Researcher: The target is a cysteine-rich CPCC domain-containing protein, or possibly one domain of it, and the binder is a 91-residue minibinder.

Target: MKYTCIICGYKTLDGRYDWDICPICFWEDDVLYDGQDSDSPANGGLNISQAQANFMIFGACCLKDRGSVRAPTSQDEKDPDWQPLAEALRLLEEET

Starting design: GLEDFSEEDRKKIEEIKKELEEKMKERGLSKKDAAYIINLLLYKSYKYSKRKREILFELAVEKYKEYKKKGLKKGAMKELWKELEEELKNQ

The predicted pose of the binder on its target:
């Protein structure tokens, strides 16, 4: 069973709260997610909404991780209940 | 999310988080360093005795400084936790 990455919405993580790295967006899963924005120490202090926006813009949680990610394919399962934070959508609008 | 923890465990985790924040402030660690160590310890150490959590805290501060000198890379938290658990067995 795979768990949902809170940044990209794909079910890629082998465990919860076990600091797994999502292979799609390269997020290190160090935050207990309750639907609220927060900073991630393992990801250099990057907050969830900005990481979500980054993934939507350039396919990785952070620019420096663009060489480590892989694009999602039809074999990847996206969580139908996942959605980005509202702030992530605002950040995306500002960039485009 | 929060549904992965019992209500009793959530309350314990919150109390431990406050303890760790106070200890980090007393140590004069930067907010960034403190946040890293708290997330390293909080969700895995709550099940240990207070004595073992205190040992884990001291080990975490020391080993985090070593990792920071080498440059913190993705995956460092998982490696650090493994080292802390192993070292705890030697205590």
């Amino acid at each position: 069973m795979k768990y949902t990455c809170i940044i990209c919405g794909y079910k890629t993580l082998d465990g919860r709260y076990d600091w797994d790295i999502c292979p799609i967006c390269f997020w290190e899963d160090d935050v207990l997610y309750d639907g609220q924005d927060s900073d991630s120490p393992a990801n250099g202090g990057l907050n969830i909404s900005q990481a979500q926006a980054n993934f939507m813009i350039f396919g990785a949680c952070c620019l420096k991780d663009r060489g480590s990610v892989r694009a999602p394919t039809s074999q990847d399962e996206k969580d139908p209940d996942w959605q980005p934070l509202a702030e992530a959508l605002r950040l995306l609008e500002e960039e485009t | 999310g929060l549904e992965d923890f019992s209500e009793e465990d959530r309350k314990k985790i919150e109390e431990i988080k406050k303890e760790l924040e106070e200890k980090m402030k007393e140590r004069g660690l930067s907010k960034k360093d403190a946040a890293y160590i708290i997330n390293l310890l909080l969700y895995k150490s709550y099940k240990y005795s207070k004595r073992k959590r205190e040992i884990l805290f001291e080990l975490a501060v020391e080993k985090y400084k070593e990792y920071k000198k080498k440059g913190l890379k993705k995956g460092a938290m998982k490696e650090l936790w493994k080292e802390l658990e192993e070292e705890l067995k030697n205590q």

How does the design sit?

Modeller: Every structure here, and every gain, loss or tie, is a computational estimate rather than a measurement. The binder's N-terminal loop lies against target R16, Y17, L32 and D34. Helix 2 runs past target D18, W19, D30, L32 and P41, while the loop carrying binder K74 and G75 meets target F26 and E28. From helix 4, binder M77 and W81 touch target W19, and binder K78 pairs with target D18 and D20.

Researcher: True or false: K78M strengthens binding to the target.

Modeller: False; predicted binding gets weaker. The lysine forms salt bridges with target D18 and D20 and a hydrogen bond to the D18 backbone. Methionine trades all that for nonpolar contact with target W19, probably a poor exchange beside two aspartates. The starting design remains the parent sequence, the one the next candidate is built on and compared with.

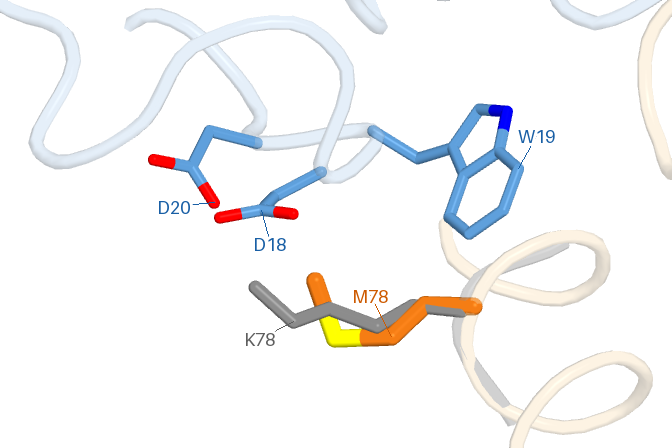
K78M beside target D18, W19 and D20, with the old side chain gray, the new one orange and target residues blue. The close-ups each come from a single predicted structure, whose polar contacts are dashed; the text counts only contacts that most of the models share.

Researcher: Is the interaction likely to be reinforced by D4V?

Modeller: No, it is predicted to stay about the same, so the change is not kept. In the N-terminal loop, the aspartate makes a salt bridge with target R16 and a hydrogen bond to target Y17. Valine only rests against Y17, which suggests those exposed polar bonds are replaceable.

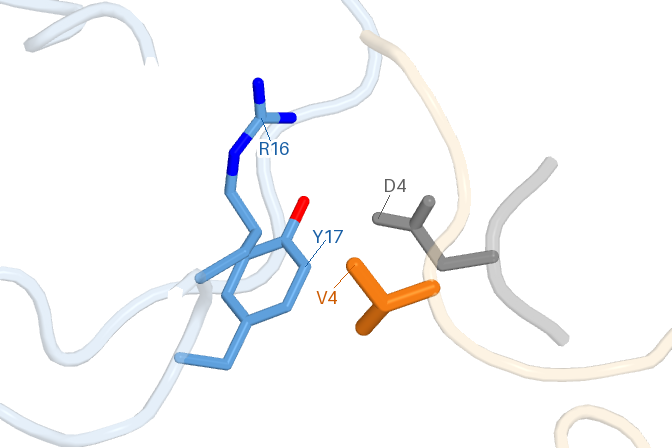
D4V with target R16 and Y17.

Researcher: Does the W81N variant hold on more tightly?

Modeller: Seemingly not; its modelled grip loosens, and the tryptophan stays. Asparagine still reaches target W19 from helix 4, but presumably covers it less well than a broad aromatic ring. Elsewhere, binder Y36, L40 and Y43 gain contacts, while binder D4 loses target Y17 and binder K44 loses W19.

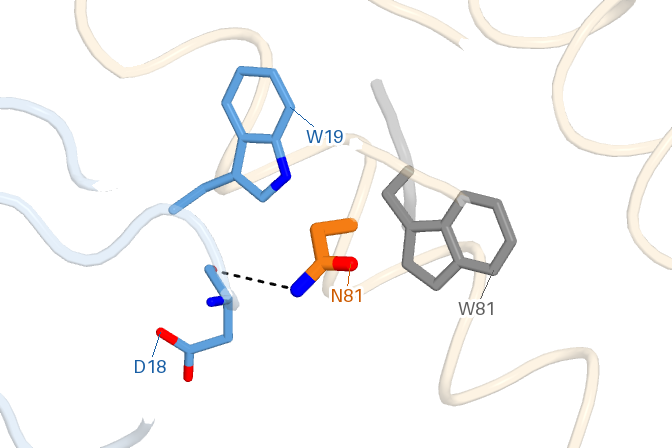
W81N with target D18 and W19.

Researcher: How does N39D alter the interaction?

Modeller: The predicted interaction is enhanced, and this candidate becomes the parent sequence. On helix 2, the asparagine hydrogen-bonds to the backbone of target D30 and touches target P41. Aspartate keeps the P41 contact but loses that bond and sits against D30, bringing like charges together. These contacts don't explain the gain.

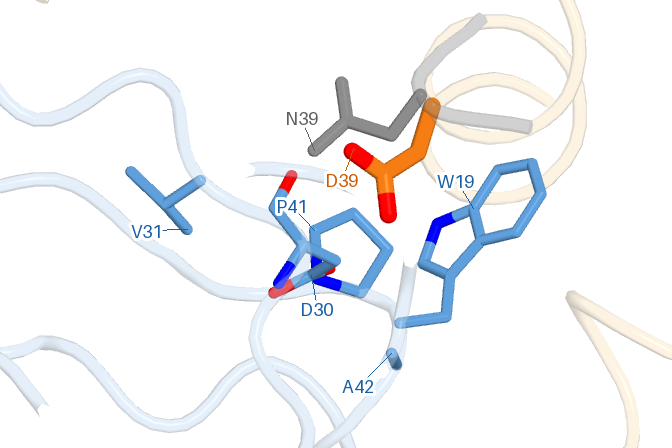
N39D among target W19, D30, P41 and A42.

Researcher: True or false: M77W improves binding.

Modeller: False; binding is computed to weaken, so methionine stays. Both side chains touch target W19 and A42 from helix 4, and binder L40 even gains contact with W19. The rigid ring may fit this space less comfortably than a flexible chain, though the contacts alone don't show it.

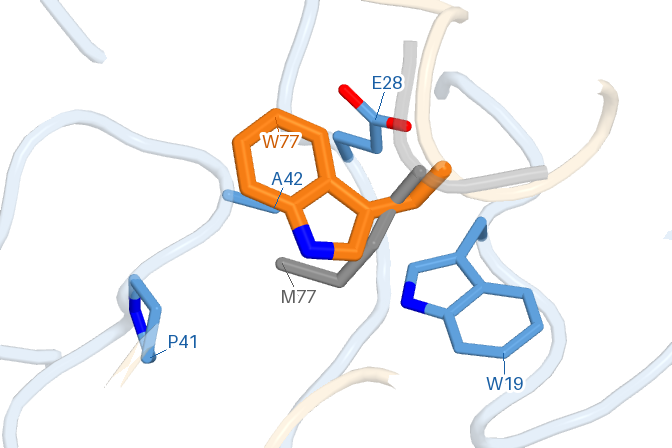
M77W near target W19, E28, P41 and A42.

Researcher: Is Y43E likely to reinforce the interaction?

Modeller: No, it is predicted to undermine it, and the change is dropped. The helix 2 tyrosine lies against target L32. Glutamate touches both L32 and target Y17, but a charged group is probably a poorer partner for those largely nonpolar side chains.

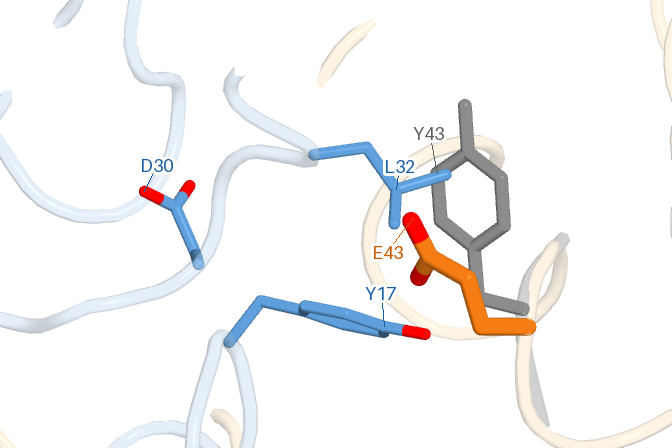
Y43E with target Y17, D30 and L32.

Researcher: Does the F5L variant grip more tightly?

Modeller: Seemingly not; the predicted grip stays similar, and the parent sequence stands. The loop phenylalanine touches target L32, whereas leucine finds no lasting partner, and binder D4 loses its salt bridge to target R16. Neither contact appears essential here.

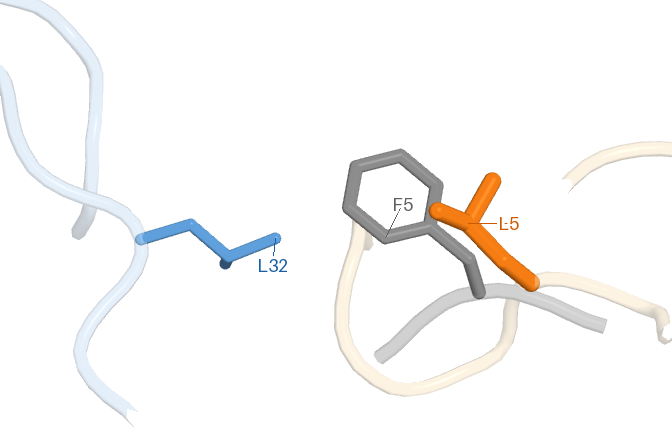
F5L beside target L32.

Researcher: What does L40A do to the interaction?

Modeller: It leaves predicted binding essentially unaltered, so leucine is retained. Both residues only graze target W19 from helix 2. Binder D39 gains a hydrogen bond to W19 and binder Y36 one to the target P41 backbone, while binder M77 loses target A42. These small shifts may cancel out.

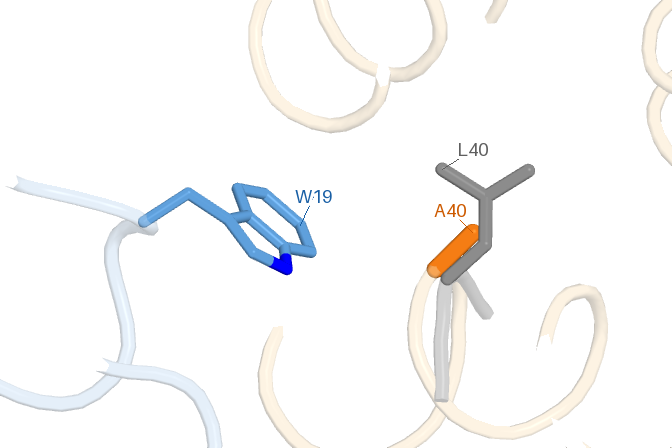
L40A beside target W19.

Researcher: True or false: D4V/A35I/K74P strengthens binding.

Modeller: True, predicted binding improves, and all three enter the parent sequence. Valine gives up the aspartate's polar bonds and nestles against target Y3, R16 and Y17. On helix 2, isoleucine rests on target P41, which alanine hardly reached. Proline stays against target F26 but loses the lysine's bonds to the F26 backbone and to target N43 and D65.

The binder also shifts, moving its L2 from target L32 to target T4, Y33 and W82. Better nonpolar fit may explain the gain, but no single change can take the credit, and D4V alone was neutral earlier.

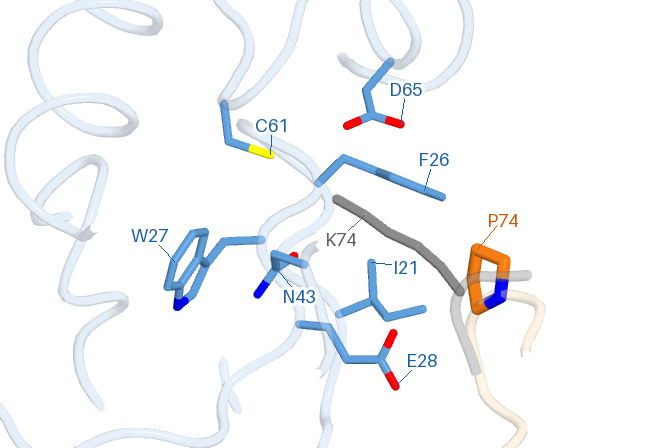
K74P with target F26, E28, N43 and D65.

Researcher: Is R10N/Y36V/M77T likely to reinforce the interaction?

Modeller: No, it is predicted to undermine it severely, and the candidate is set aside. In the parent sequence, R10 on helix 1 touches target L32 and pairs with target D34, Y36 touches and hydrogen-bonds to target P41, and M77 meets target W19. All three replacements are shorter. The variant cannot be placed reliably on the target, so its contacts are unknown and the blame can't be divided.

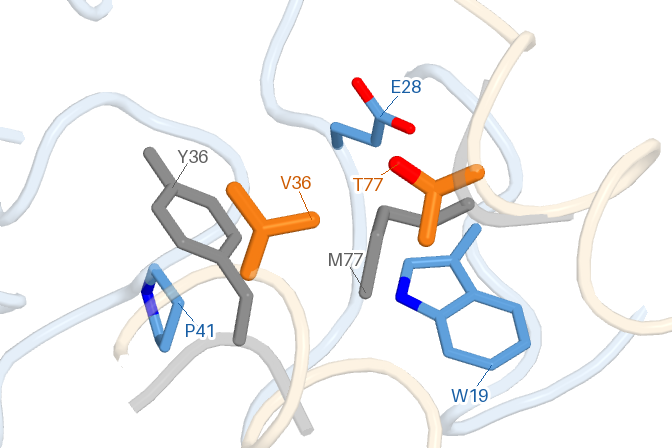
M77T and Y36V with target W19, E28 and P41.

Researcher: Does the E3G variant hold on more tightly?

Modeller: Seemingly not; the modelled hold loosens, so glutamate stays. It forms a salt bridge with target R16, hydrogen-bonds to target Y17 and the Y33 backbone, and touches L32 and Y33. Glycine keeps none of this and probably makes the loop floppier. Binder L2 also loses target W82, and binder R10 its bridge to target D34.

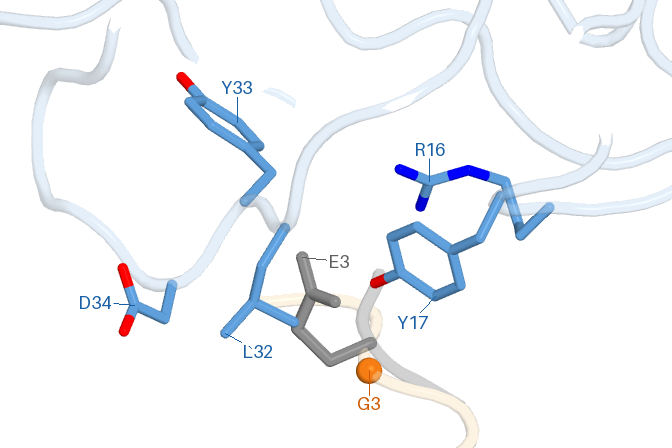
E3G among target R16, Y17, L32 and Y33.

Researcher: How does K78Q alter the interaction?

Modeller: The predicted interaction is greatly diminished, and lysine stays. Glutamine keeps the target W19 contact and the bond to the target D18 backbone, and it hydrogen-bonds to target D20. Both of the lysine's salt bridges vanish, however, as does binder R10's to target D34. Together with K78M, this suggests the aspartates need a positive charge.

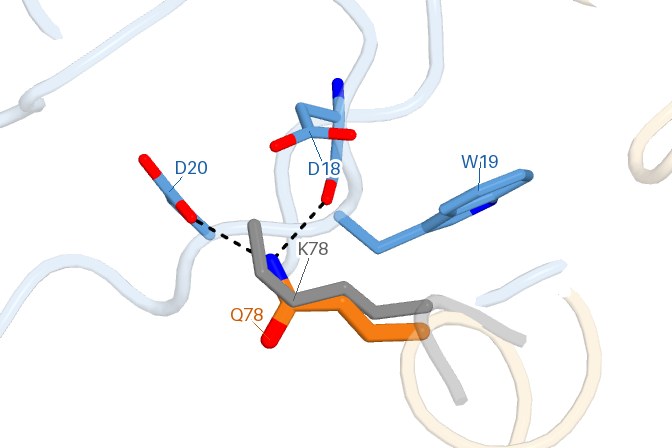
K78Q with target D18, W19 and D20.

Researcher: True or false: R10Q strengthens binding.

Modeller: False; predicted binding gets much weaker, and arginine is kept. It reaches target L32 and D34, while the shorter, neutral glutamine holds neither. Binder L2 also comes away from target T4, Y33 and W82, so the arginine may help position the N-terminal loop.

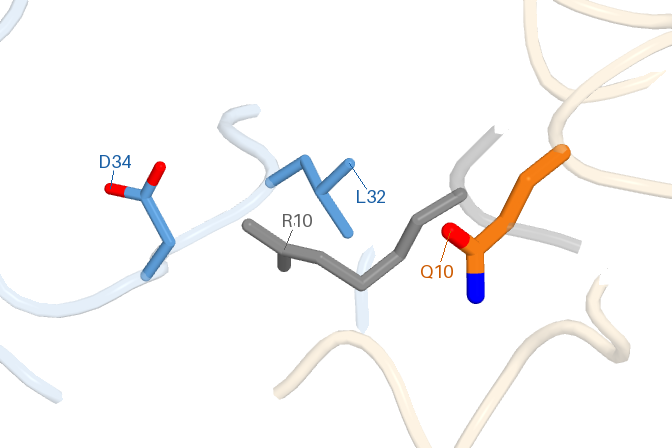
R10Q with target L32 and D34.

Researcher: Is K32E likely to reinforce the interaction?

Modeller: Yes, it is predicted to, and this becomes the parent sequence. Neither lysine nor glutamate at this helix 2 position makes lasting contact with the target. An effect on the binder's own fold is possible, but the contacts offer no explanation.

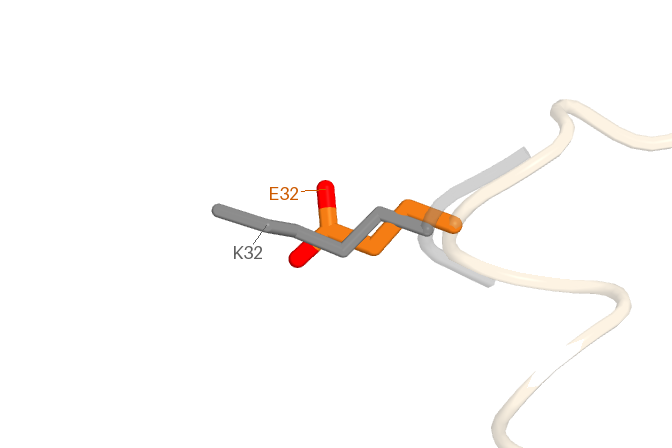
K32E, with no target residue close enough to be drawn.

Researcher: Does the L2A/L40M/K78R variant grip more tightly?

Modeller: Seemingly not; the computed grip is far looser, and none is kept. Alanine loses the leucine's contacts with target T4, Y33 and W82 and its backbone bond to target R16. Methionine only brushes target W19, where L40 now rests. Arginine keeps the salt bridge to target D20 but loses the one to D18. Each change gives something up, and their shares can't be separated.

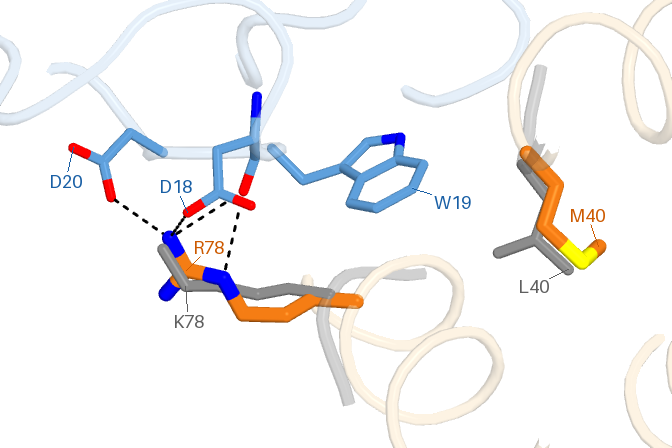
K78R and L40M with target D18, W19 and D20.

Researcher: What does L40F/P74I/K78P do to the interaction?

Modeller: The predicted interaction is sharply diminished, so the parent sequence stands. The original residues meet target W19, F26 and the D18 and D20 pair, respectively, but the variant has no dependable modelled position. Proline removes the charge at 78 and could distort helix 4, though the other changes may contribute.

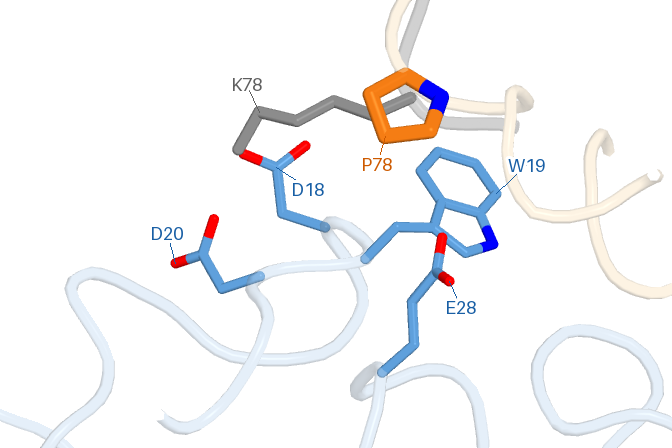
K78P near target D18, W19, D20 and E28, with the variant laid onto the earlier design's pose.

Researcher: True or false: R10E strengthens binding.

Modeller: False; predicted binding weakens, and arginine stays. In the current parent sequence R10 has no persistent target contact, and glutamate has none either, so direct contacts don't explain this. As with R10Q, losing positive charge near target D34 may matter.

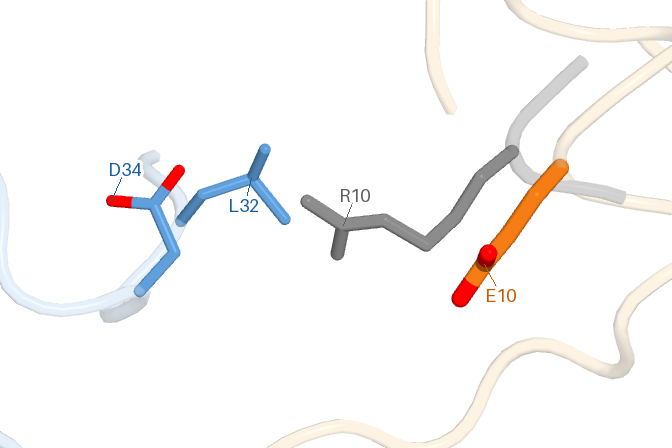
R10E with target L32 and D34.

Researcher: Is L2Y/V4I/L40F likely to reinforce the interaction?

Modeller: No, it is predicted to undermine it badly, and the candidate is dropped. Tyrosine keeps the leucine's partners, and phenylalanine still touches target W19. Isoleucine retains target Y3 and Y17 but loses R16, and binder G75 loses its backbone bond to target E28. Three larger side chains may crowd the fit, but none is isolated as the cause.

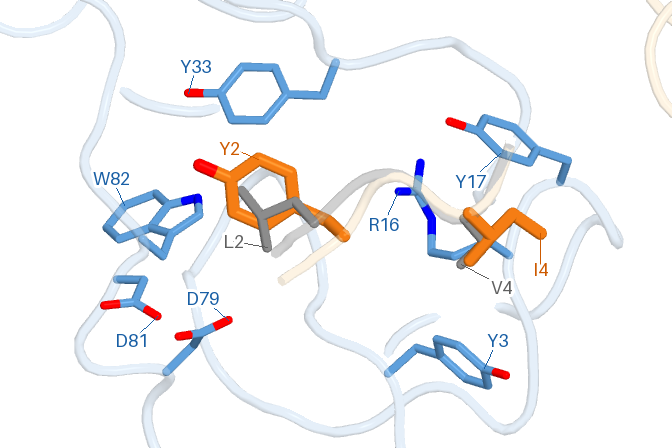
L2Y and V4I among target Y3, R16, Y17, Y33 and W82.

Researcher: Which design comes out best overall?

Modeller: The one carrying D4V/K32E/A35I/N39D/K74P. Its predicted binding is far better than the starting design's, and its interface is modelled with confidence.

Final design: GLEVFSEEDRKKIEEIKKELEEKMKERGLSKEDAIYIIDLLLYKSYKYSKRKREILFELAVEKYKEYKKKGLKPGAMKELWKELEEELKNQ

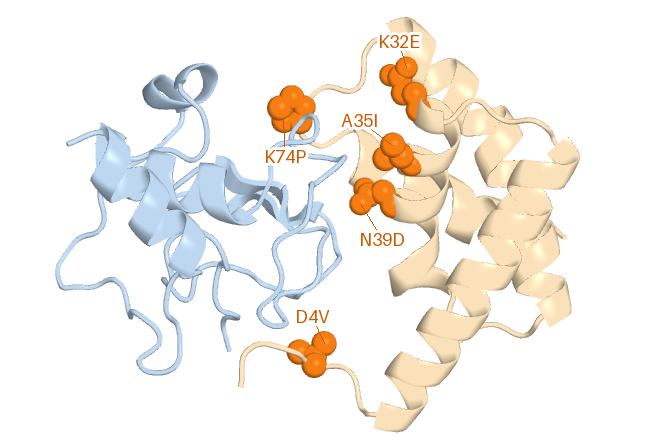
The final complex, with the target pale blue, the binder pale orange and side chains that differ from the start as orange spheres.

Researcher: What does this target want from a binder?

Modeller: The predictions favor lysine at binder position 78, facing target D18 and D20, with M77 and W81 covering target W19. They also favor an aromatic Y43 over target Y17 and L32, an acidic E3 reaching target R16 and Y17, and a positive R10, although its contact with target D34 comes and goes.

The best design adds nonpolar contacts from binder L2 to target T4, Y33 and W82, from V4 to target Y3 and Y17, from I35 and Y36 to target P41, and from P74 to target F26. The evidence for these comes mainly from combined changes. Binder D39 and E32 are favored for unclear reasons, though D39 does hydrogen-bond to target W19 in the final model. Positions 5 and 40 tolerated smaller side chains in an earlier parent sequence.

The predictions argue against removing the positive charge at 10 or 78, stripping the side chain from 3, putting an acid at 43, swapping 81 for a small polar residue, or enlarging 77 to tryptophan.